Q: The target is a CoA-binding protein from the Bacteroidota/Chlorobiota group, and the binder is a 76-residue minibinder.

Target sequence: MDLKSIFEKNKNIAVVGFSDKSYRDSFNIARYLKSKGFNVFGVNPRLKGMNIEGIQCYEKLEDIPEDIHIVNVFRNPECLVDLVNEVSKLKKKPNVIWTQLEVINPEAKKIAEERDFIYIENKCIFVEHRNISLN

Starting design: MKEELIAALERVIELLKKGDEAFFEEQQDFLIAAEGYSPEIDEAVRELRKFNSQGPEDDSEEKLISLLRKAIEVLQ

The two are predicted to dock like this:
């Protein structure tokens, strides 16, 4: 499945590891995605209940009251197996798990693909979206 | 040129210390110029990307700044 099709079909994005610090990638990339028509949700226990630049924040993925299509991950690679297990337990499973640059865990990838998630690893969602959208 | 890399690293460190939103865009100048320059600079690039791609962690800014300063020392 190509990335253009993924972006066209999957509009609800949860940014796991979302930050309220304006210099961080997860803050700026979430804003970028929102500006491009995606519905963006922040997942960070420290931001539970806050709304940051129109991005509603939750403690856990399961707390988001909308179906999530893409789980975009800004987390330490050591957390990824637990994250994939958490995503697997969601009432409505997302189509895509997408890890940012250097967020690499071969075990998590294997588990996610065995569970039929589209697993995009070690790619910046901002860079990939912008590359498709140029022109 | 190493002078351009040093200037870019110093700018990145300055923006990071201030928590300046320009850090997001301006670090790109360093990342582009630094690709493939040397193994020591490649490590700094990797650590900067790790910082960018991971959620808030204790002392992560301070650890990154220390590493970027070491990269400047290597270039000098």
């Amino acid at each position: 499945m190509d990335l253009k099709s993924i972006f066209e079909k999957n509009k609800n994005i949860a940014v796991v590891g979302f930050s309220d610090k304006s210099y961080r990638d997860s803050f700026n990339i979430a804003r970028y995605l929102k500006s491009k028509g995606f519905n963006v949700f922040g997942v960070n226990p420290r931001l539970k209940g806050m709304n940051i630049e129109g991005i509603q924040c939750y403690e856990k993925l399961e707390d988001i009251p909308e179906d999530i299509h893409i789980v975009n991950v800004f987390r330490n690679p050591e957390c990824l197996v637990d994250l994939v297990n958490e995503v697997s337990k969601l009432k409505k499973k997302p189509n895509v798990i997408w890890t940012q640059l250097e967020v690499i865990n071969p075990e998590a990838k294997k588990i996610a693909e065995e569970r039929d998630f589209i697993y995009i690893e070690n790619k910046c969602i901002f860079v990939e979206h912008r590359n498709i959208s140029l022109n | 040129m190493k002078e351009e890399l040093i200037a870019a690293l110093e700018r990145v460190i300055e923006l990071l210390k201030k928590g300046d939103e320009a850090f997001f865009e301006e670090q790109q100048d360093f990342l582009i110029a630094a690709e493939g320059y040397s193994p020591e600079i490649d490590e700094a690039v990797r650590e900067l990307r790790k910082f960018n791609s991971q959620g808030p962690e204790d002392d992560s800014e301070e650890k990154l700044i220390s590493l970027l300063r070491k990269a400047i020392e290597v270039l000098q």

How does this design sit on the target?

A: Every structure and binding outcome here comes from prediction, not measurement. On binder helix 2, F23 rests against target Y23, and F24 against target D25, N28, I29 and F126. Helix 3 meets target R24, D25, R75, L101 and E102, and the following loop makes a backbone hydrogen bond with target F74. This design is the first baseline, the best so far, on which the next mutation is made.

Q: What does S to V at position 53, in binder helix 3, do?

A: Computed binding goes down sharply. Binder S53 hydrogen-bonds to the backbones of target R75 and L101, whereas the valine design has no reliably predicted placement. Losing the hydroxyl and adding a branch probably suits this backbone-lined spot poorly.

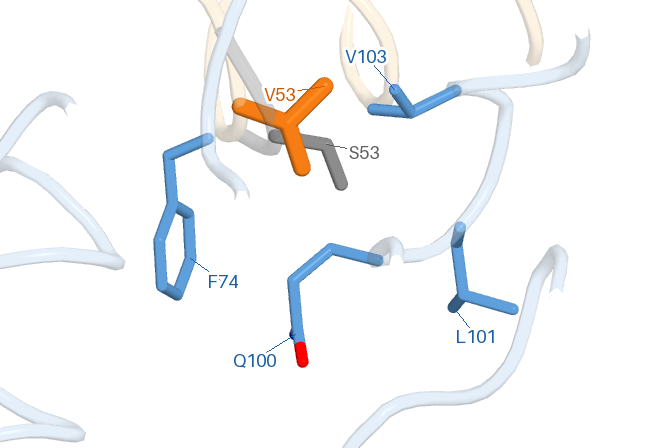
S to V at position 53 near target F74, Q100, L101 and V103, with the old side chain gray, the new one orange and target residues blue. Here and below, any dashes link polar atoms that lie close in one sampled model; the text goes by what most predictions agree on, which may be fewer bonds.

Q: And E to D at position 21, in helix 2?

A: Computed binding stays about level, so the baseline stands. The shorter acid still touches target S22 and adds a hydrogen bond to it, while binder L16 loses contact with target Y23. These changes may offset each other.

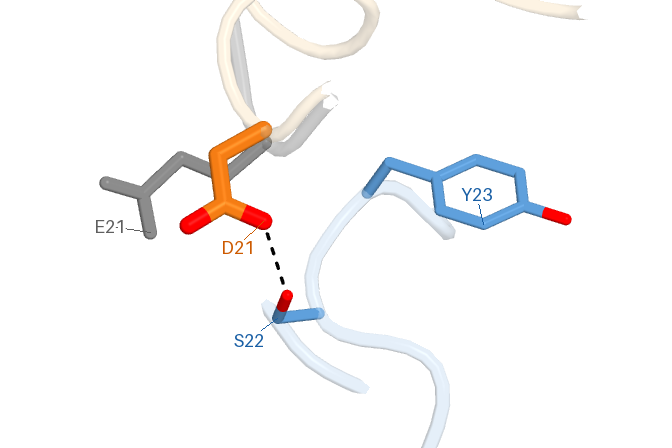
E to D at position 21, beside target S22 and Y23.

Q: How about N to P at position 52, in helix 3?

A: It sends computed binding down. Proline touches target D25 as asparagine does, but the binder shifts, gaining salt bridges to target R31 and R130 while binder L16 and F51 lose their packing against target Y23 and R24. Proline lacks a backbone amide hydrogen and may distort the helix end.

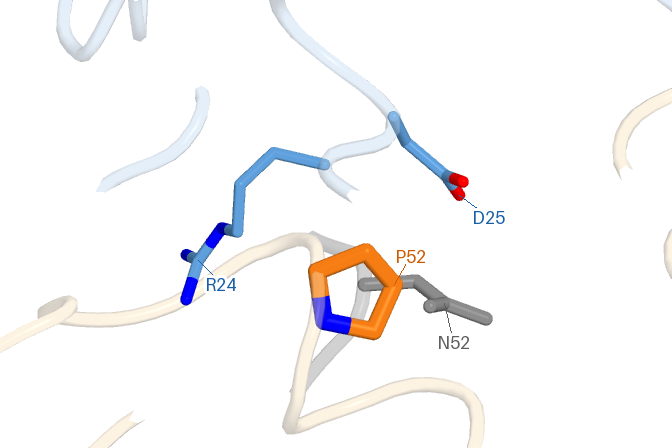
N to P at position 52, with target R24 and D25.

Q: What follows from G to Y at position 19, in the loop before helix 2?

A: There is no real change in computed binding. Glycine only grazes target S22 and Y23, while tyrosine lies against that Y23. The extra contact apparently adds little.

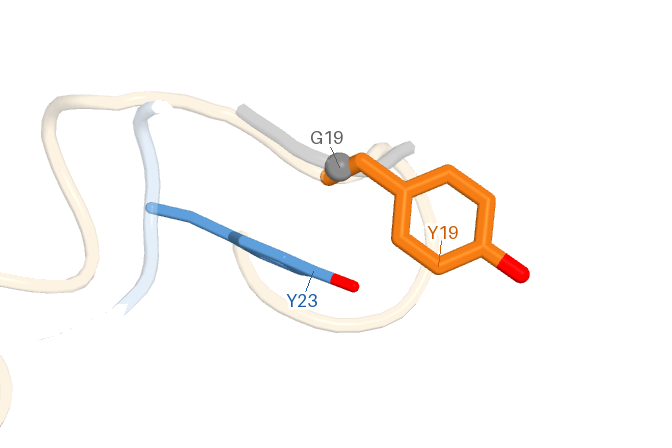
G to Y at position 19, next to target Y23.

Q: And E to W at position 61, in helix 4?

A: Computed binding holds about steady. The glutamate touches and hydrogen-bonds to target Y23, which tryptophan merely brushes, so that bond seems dispensable.

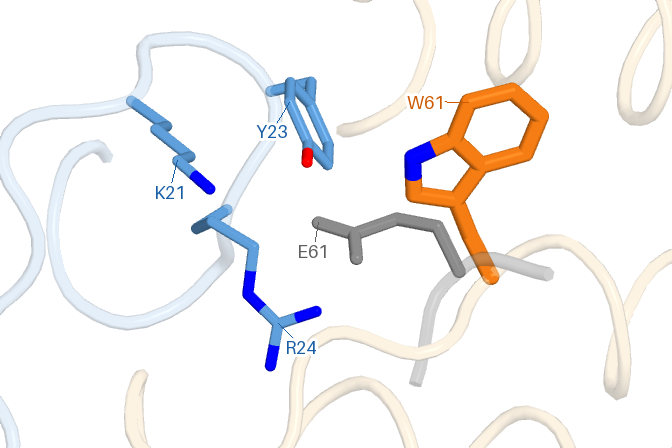
E to W at position 61, with target K21, Y23 and R24.

Q: What about F to Q at position 23, in helix 2?

A: Computed binding goes far down. Phenylalanine leans on target Y23, but with glutamine the prediction settles on no dependable arrangement. A polar amide may upset hydrophobic packing here, either within the binder or against the target.

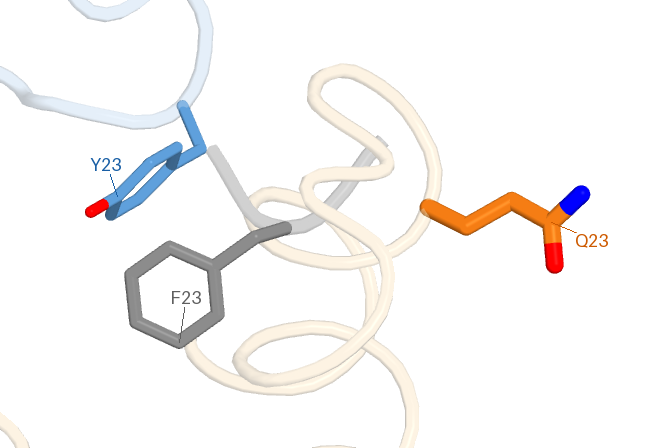
F to Q at position 23 near target Y23, with the variant laid onto the earlier design's pose.

Q: How does S to M at position 53, in helix 3, fare?

A: Computed binding drops steeply. Serine's bonds to target R75 and L101 give way to a complex too uncertain to interpret. Since both branched valine and flexible methionine do badly, the site probably needs something small and polar.

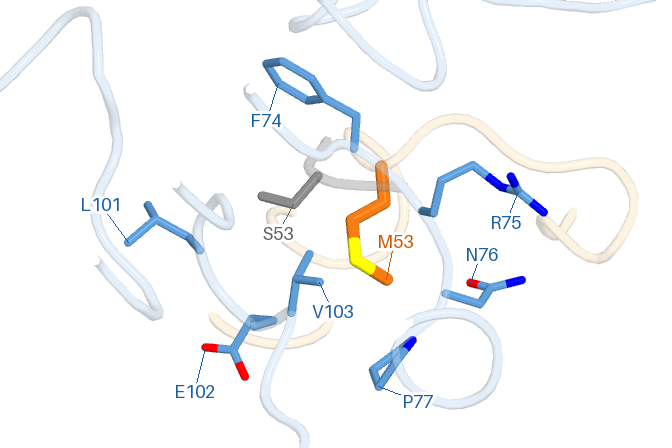
S to M at position 53, among target F74, R75, N76, P77 and L101 through V103.

Q: And E to I at position 57, in the loop after helix 3?

A: This design's computed binding goes down. Glutamate has no consistent target partner and isoleucine scarcely reaches target R24, so the contacts do not explain the loss.

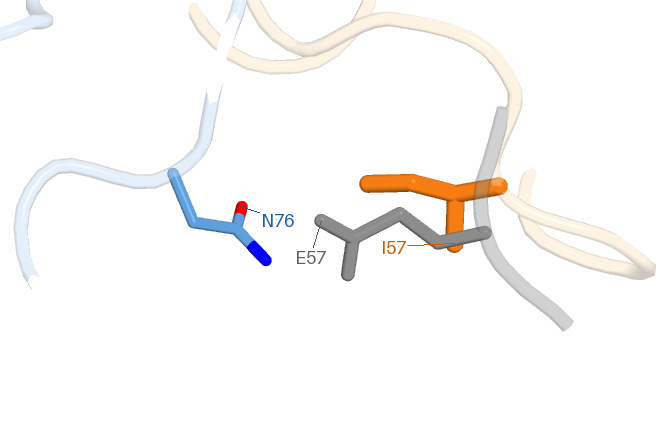
E to I at position 57, shown with target N76.

Q: In the same loop, what does S to F at position 60 do?

A: It takes computed binding down a long way. Serine makes no lasting contact, whereas phenylalanine presses against target Y23 and R24. The binder shifts, and its S53 loses the backbone bond to target R75. Making room for the ring may pull helix 3 out of place.

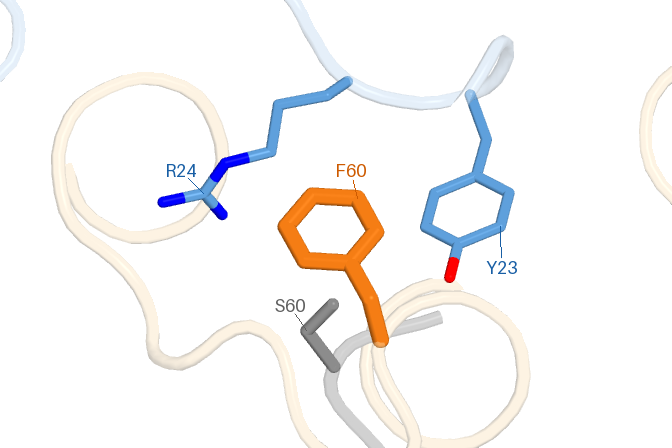
S to F at position 60 near target Y23 and R24, with the old binder laid onto the new pose.

Q: What about K to H at position 50, in helix 3?

A: Computed binding goes down. Both residues touch target E102, so the contacts alone give no reason. Possibly the shorter, mostly neutral histidine complements that acid less well than positively charged lysine.

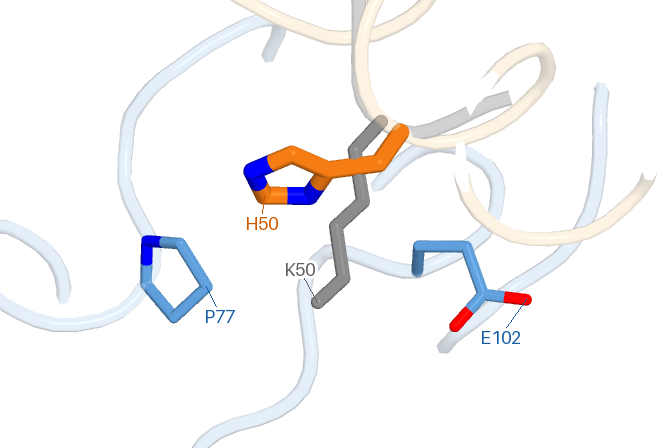
K to H at position 50, with target P77 and E102.

Q: And N to R at position 52, further along that helix?

A: Computed binding falls. Arginine keeps the contact with target D25 and adds a salt bridge to it, but hydrogen bonds disappear between binder S53 and target R75, and between binder E61 and target Y23. Accommodating the long side chain may cost more than the charge pair returns.

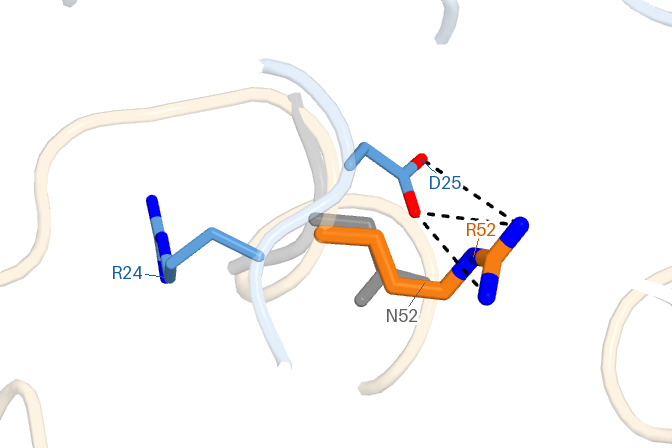
N to R at position 52, beside target R24 and D25.

Q: What happens with E to S at position 21, in helix 2?

A: Computed binding is essentially unchanged, and the starting design remains the baseline. Serine touches target S22 just as glutamate and aspartate do, suggesting that this contact needs neither length nor charge.

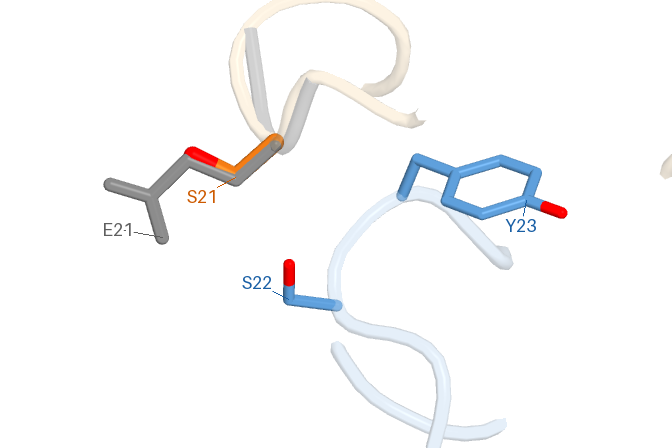
E to S at position 21, with target S22 and Y23.

Q: How about F to V at position 23, in the same helix?

A: Computed binding goes up, and this design becomes the baseline. Valine gives up phenylalanine's contact with target Y23 and has no regular target partner. Elsewhere, binder Q28 gains a hydrogen bond to target D25, binder E25 meets target F126, and binder E21 trades target S22 for a salt bridge with target R31. Binder E61 loses its hydrogen bond to target Y23.

A smaller residue that stays hydrophobic, unlike glutamine, may let helix 2 settle better. The new contacts of binder E21 and E25 also appear in designs that fare worse, so they cannot be the whole explanation.

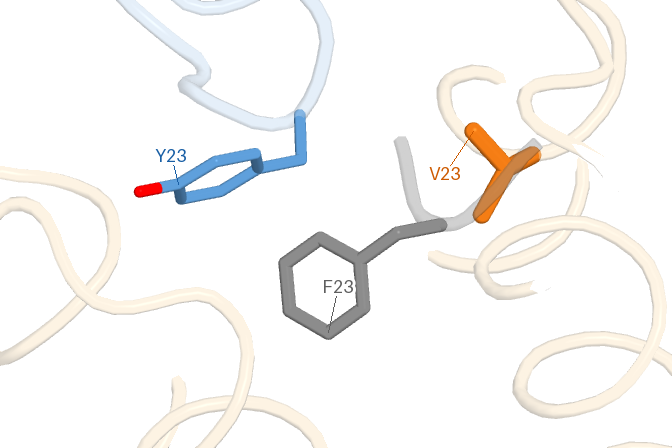
F to V at position 23, near target Y23.

Q: With binder V23 carried forward, what does R to Q at position 49, in helix 3, do?

A: Computed binding hardly moves, so arginine stays. Glutamine lies against target L101 as arginine does, which suggests the charge is unnecessary. Binder F24 and Q28 lose their contacts with target D25 at little apparent cost.

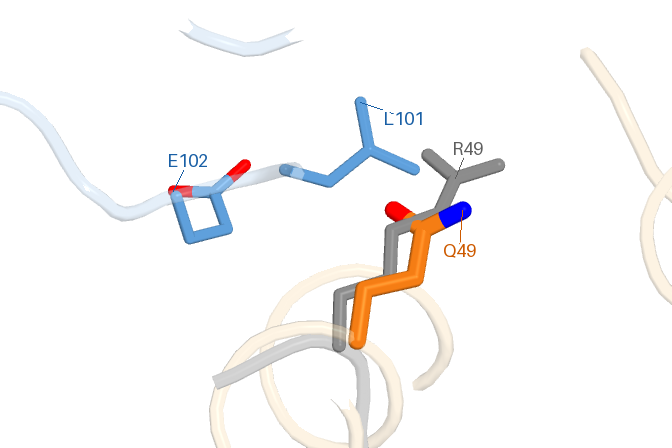
R to Q at position 49, with target L101 and E102.

Q: And F to R at position 24, in helix 2?

A: Computed binding goes down heavily. Arginine still reaches target N28 and F126 but lacks phenylalanine's contacts with target D25 and I29, and binder Q28 leaves target F126. A flexible, charged group is probably a poor substitute for a ring on this partly hydrophobic patch.

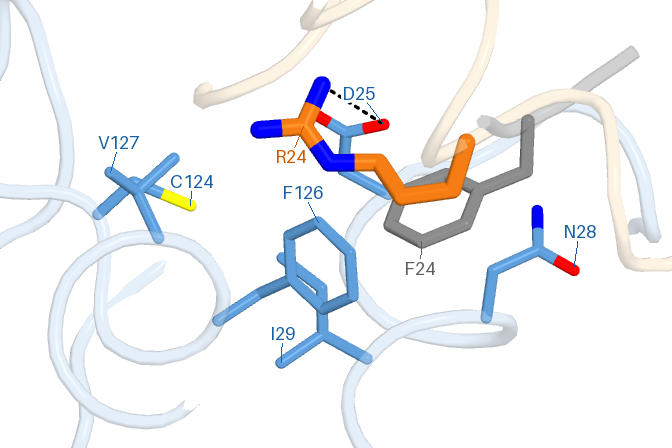
F to R at position 24, among target D25, N28, I29, C124, F126 and V127.

Q: What comes of R to G at position 49, in helix 3?

A: The result is a large fall in computed binding. Glycine only skims target L101 and E102, and helix 2 loses contacts with target F126 and D25. Given that glutamine is tolerated, the position likely needs a side chain to cover target L101, and glycine may also loosen the helix.

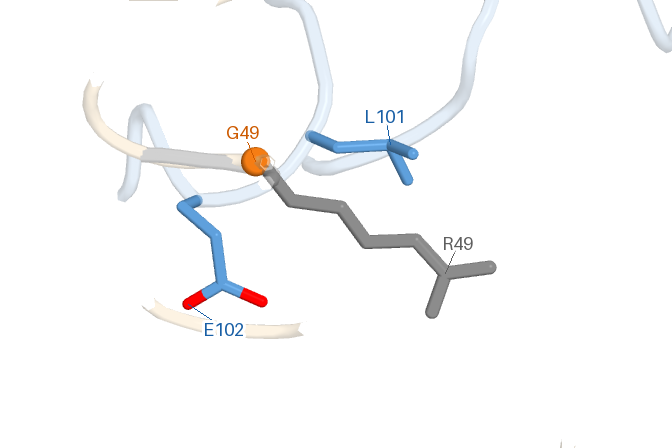
R to G at position 49, beside target L101 and E102.

Q: What about G to E at position 55, in the loop after helix 3?

A: Computed binding goes up, making this the new baseline. Glycine uses its backbone to bond with target R24 and F74. Glutamate instead lies along target R75 and N76, forming a salt bridge with the first and hydrogen bonds with the second.

Binder E25, I32 and Q54 also gain contacts with target R130, V127 and P77, respectively, while some packing elsewhere is lost. Pairing an acid with the target's arginine plausibly anchors the loop.

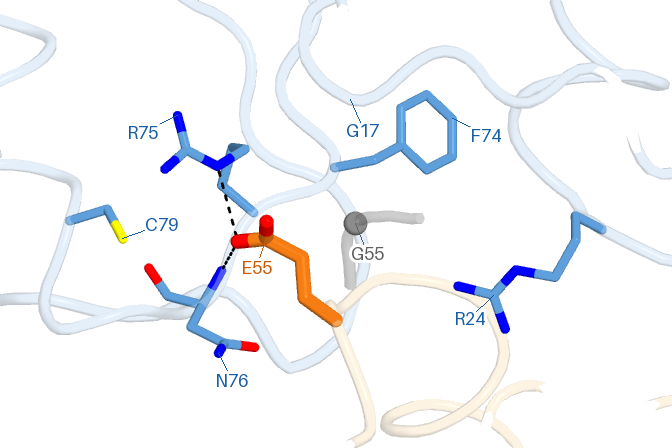
G to E at position 55, with target G17, R24, F74, R75, N76 and C79.

Q: On the baseline carrying V23 and E55, how does N to Q at position 52, in helix 3, fare?

A: Computed binding remains much the same, and the mutation is not kept. Glutamine retains the contact with target D25, touches target R24 and hydrogen-bonds to the backbones of target Y23 and D25. A neutral amide of either length seems to fit, though the added bonds bring no clear benefit.

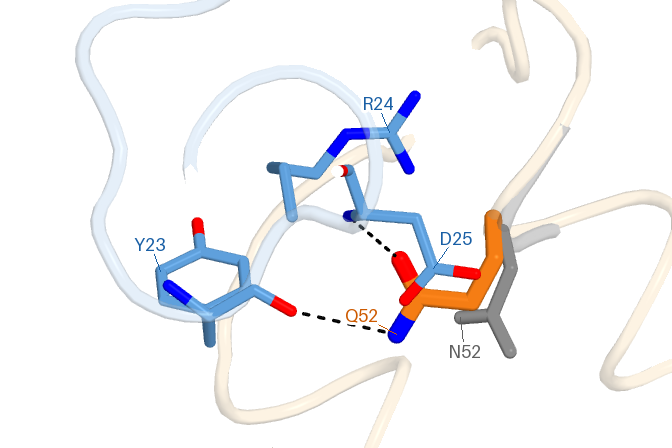
N to Q at position 52, near target Y23, R24 and D25.

Q: Which design is best overall?

A: It is the one combining F to V at position 23 with G to E at position 55. Its computed binding is far above the starting design's, and its interface is predicted with confidence.

Final design: MKEELIAALERVIELLKKGDEAVFEEQQDFLIAAEGYSPEIDEAVRELRKFNSQEPEDDSEEKLISLLRKAIEVLQ

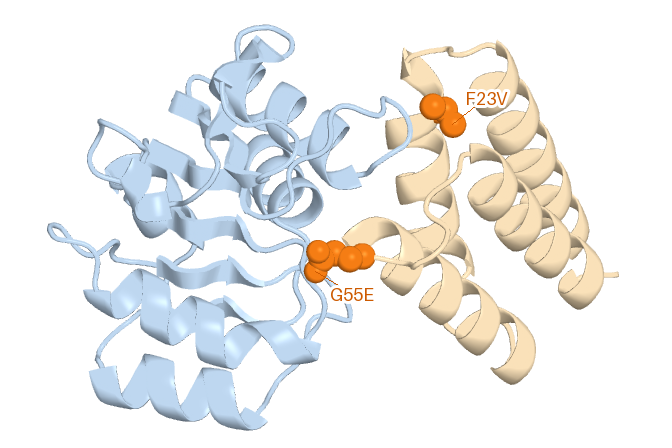
The whole final complex, with the target pale blue, the binder pale orange and the side chains that differ from the start as orange spheres.

Q: So what does this target want from a binder?

A: On binder helix 2, the predictions favor aromatic F24 against target N28, I29 and F126, with a small hydrophobic residue at position 23. On helix 3, they favor small, polar S53 against the backbones of target R75 and L101, a side chain at 49 long enough to reach target L101, lysine over histidine at 50, and a neutral amide at 52. In the following loop, they favor glutamate at 55, facing target R75 and N76.

Binder positions 19, 21 and 61 tolerate the mutations tried. The predictions disfavor larger hydrophobic residues at 53, isoleucine at 57, phenylalanine at 60, glutamine at 23, arginine at 24 or 52, glycine at 49 and proline at 52. They also suggest avoiding new contacts that come at the expense of the backbone bond between binder S53 and target R75.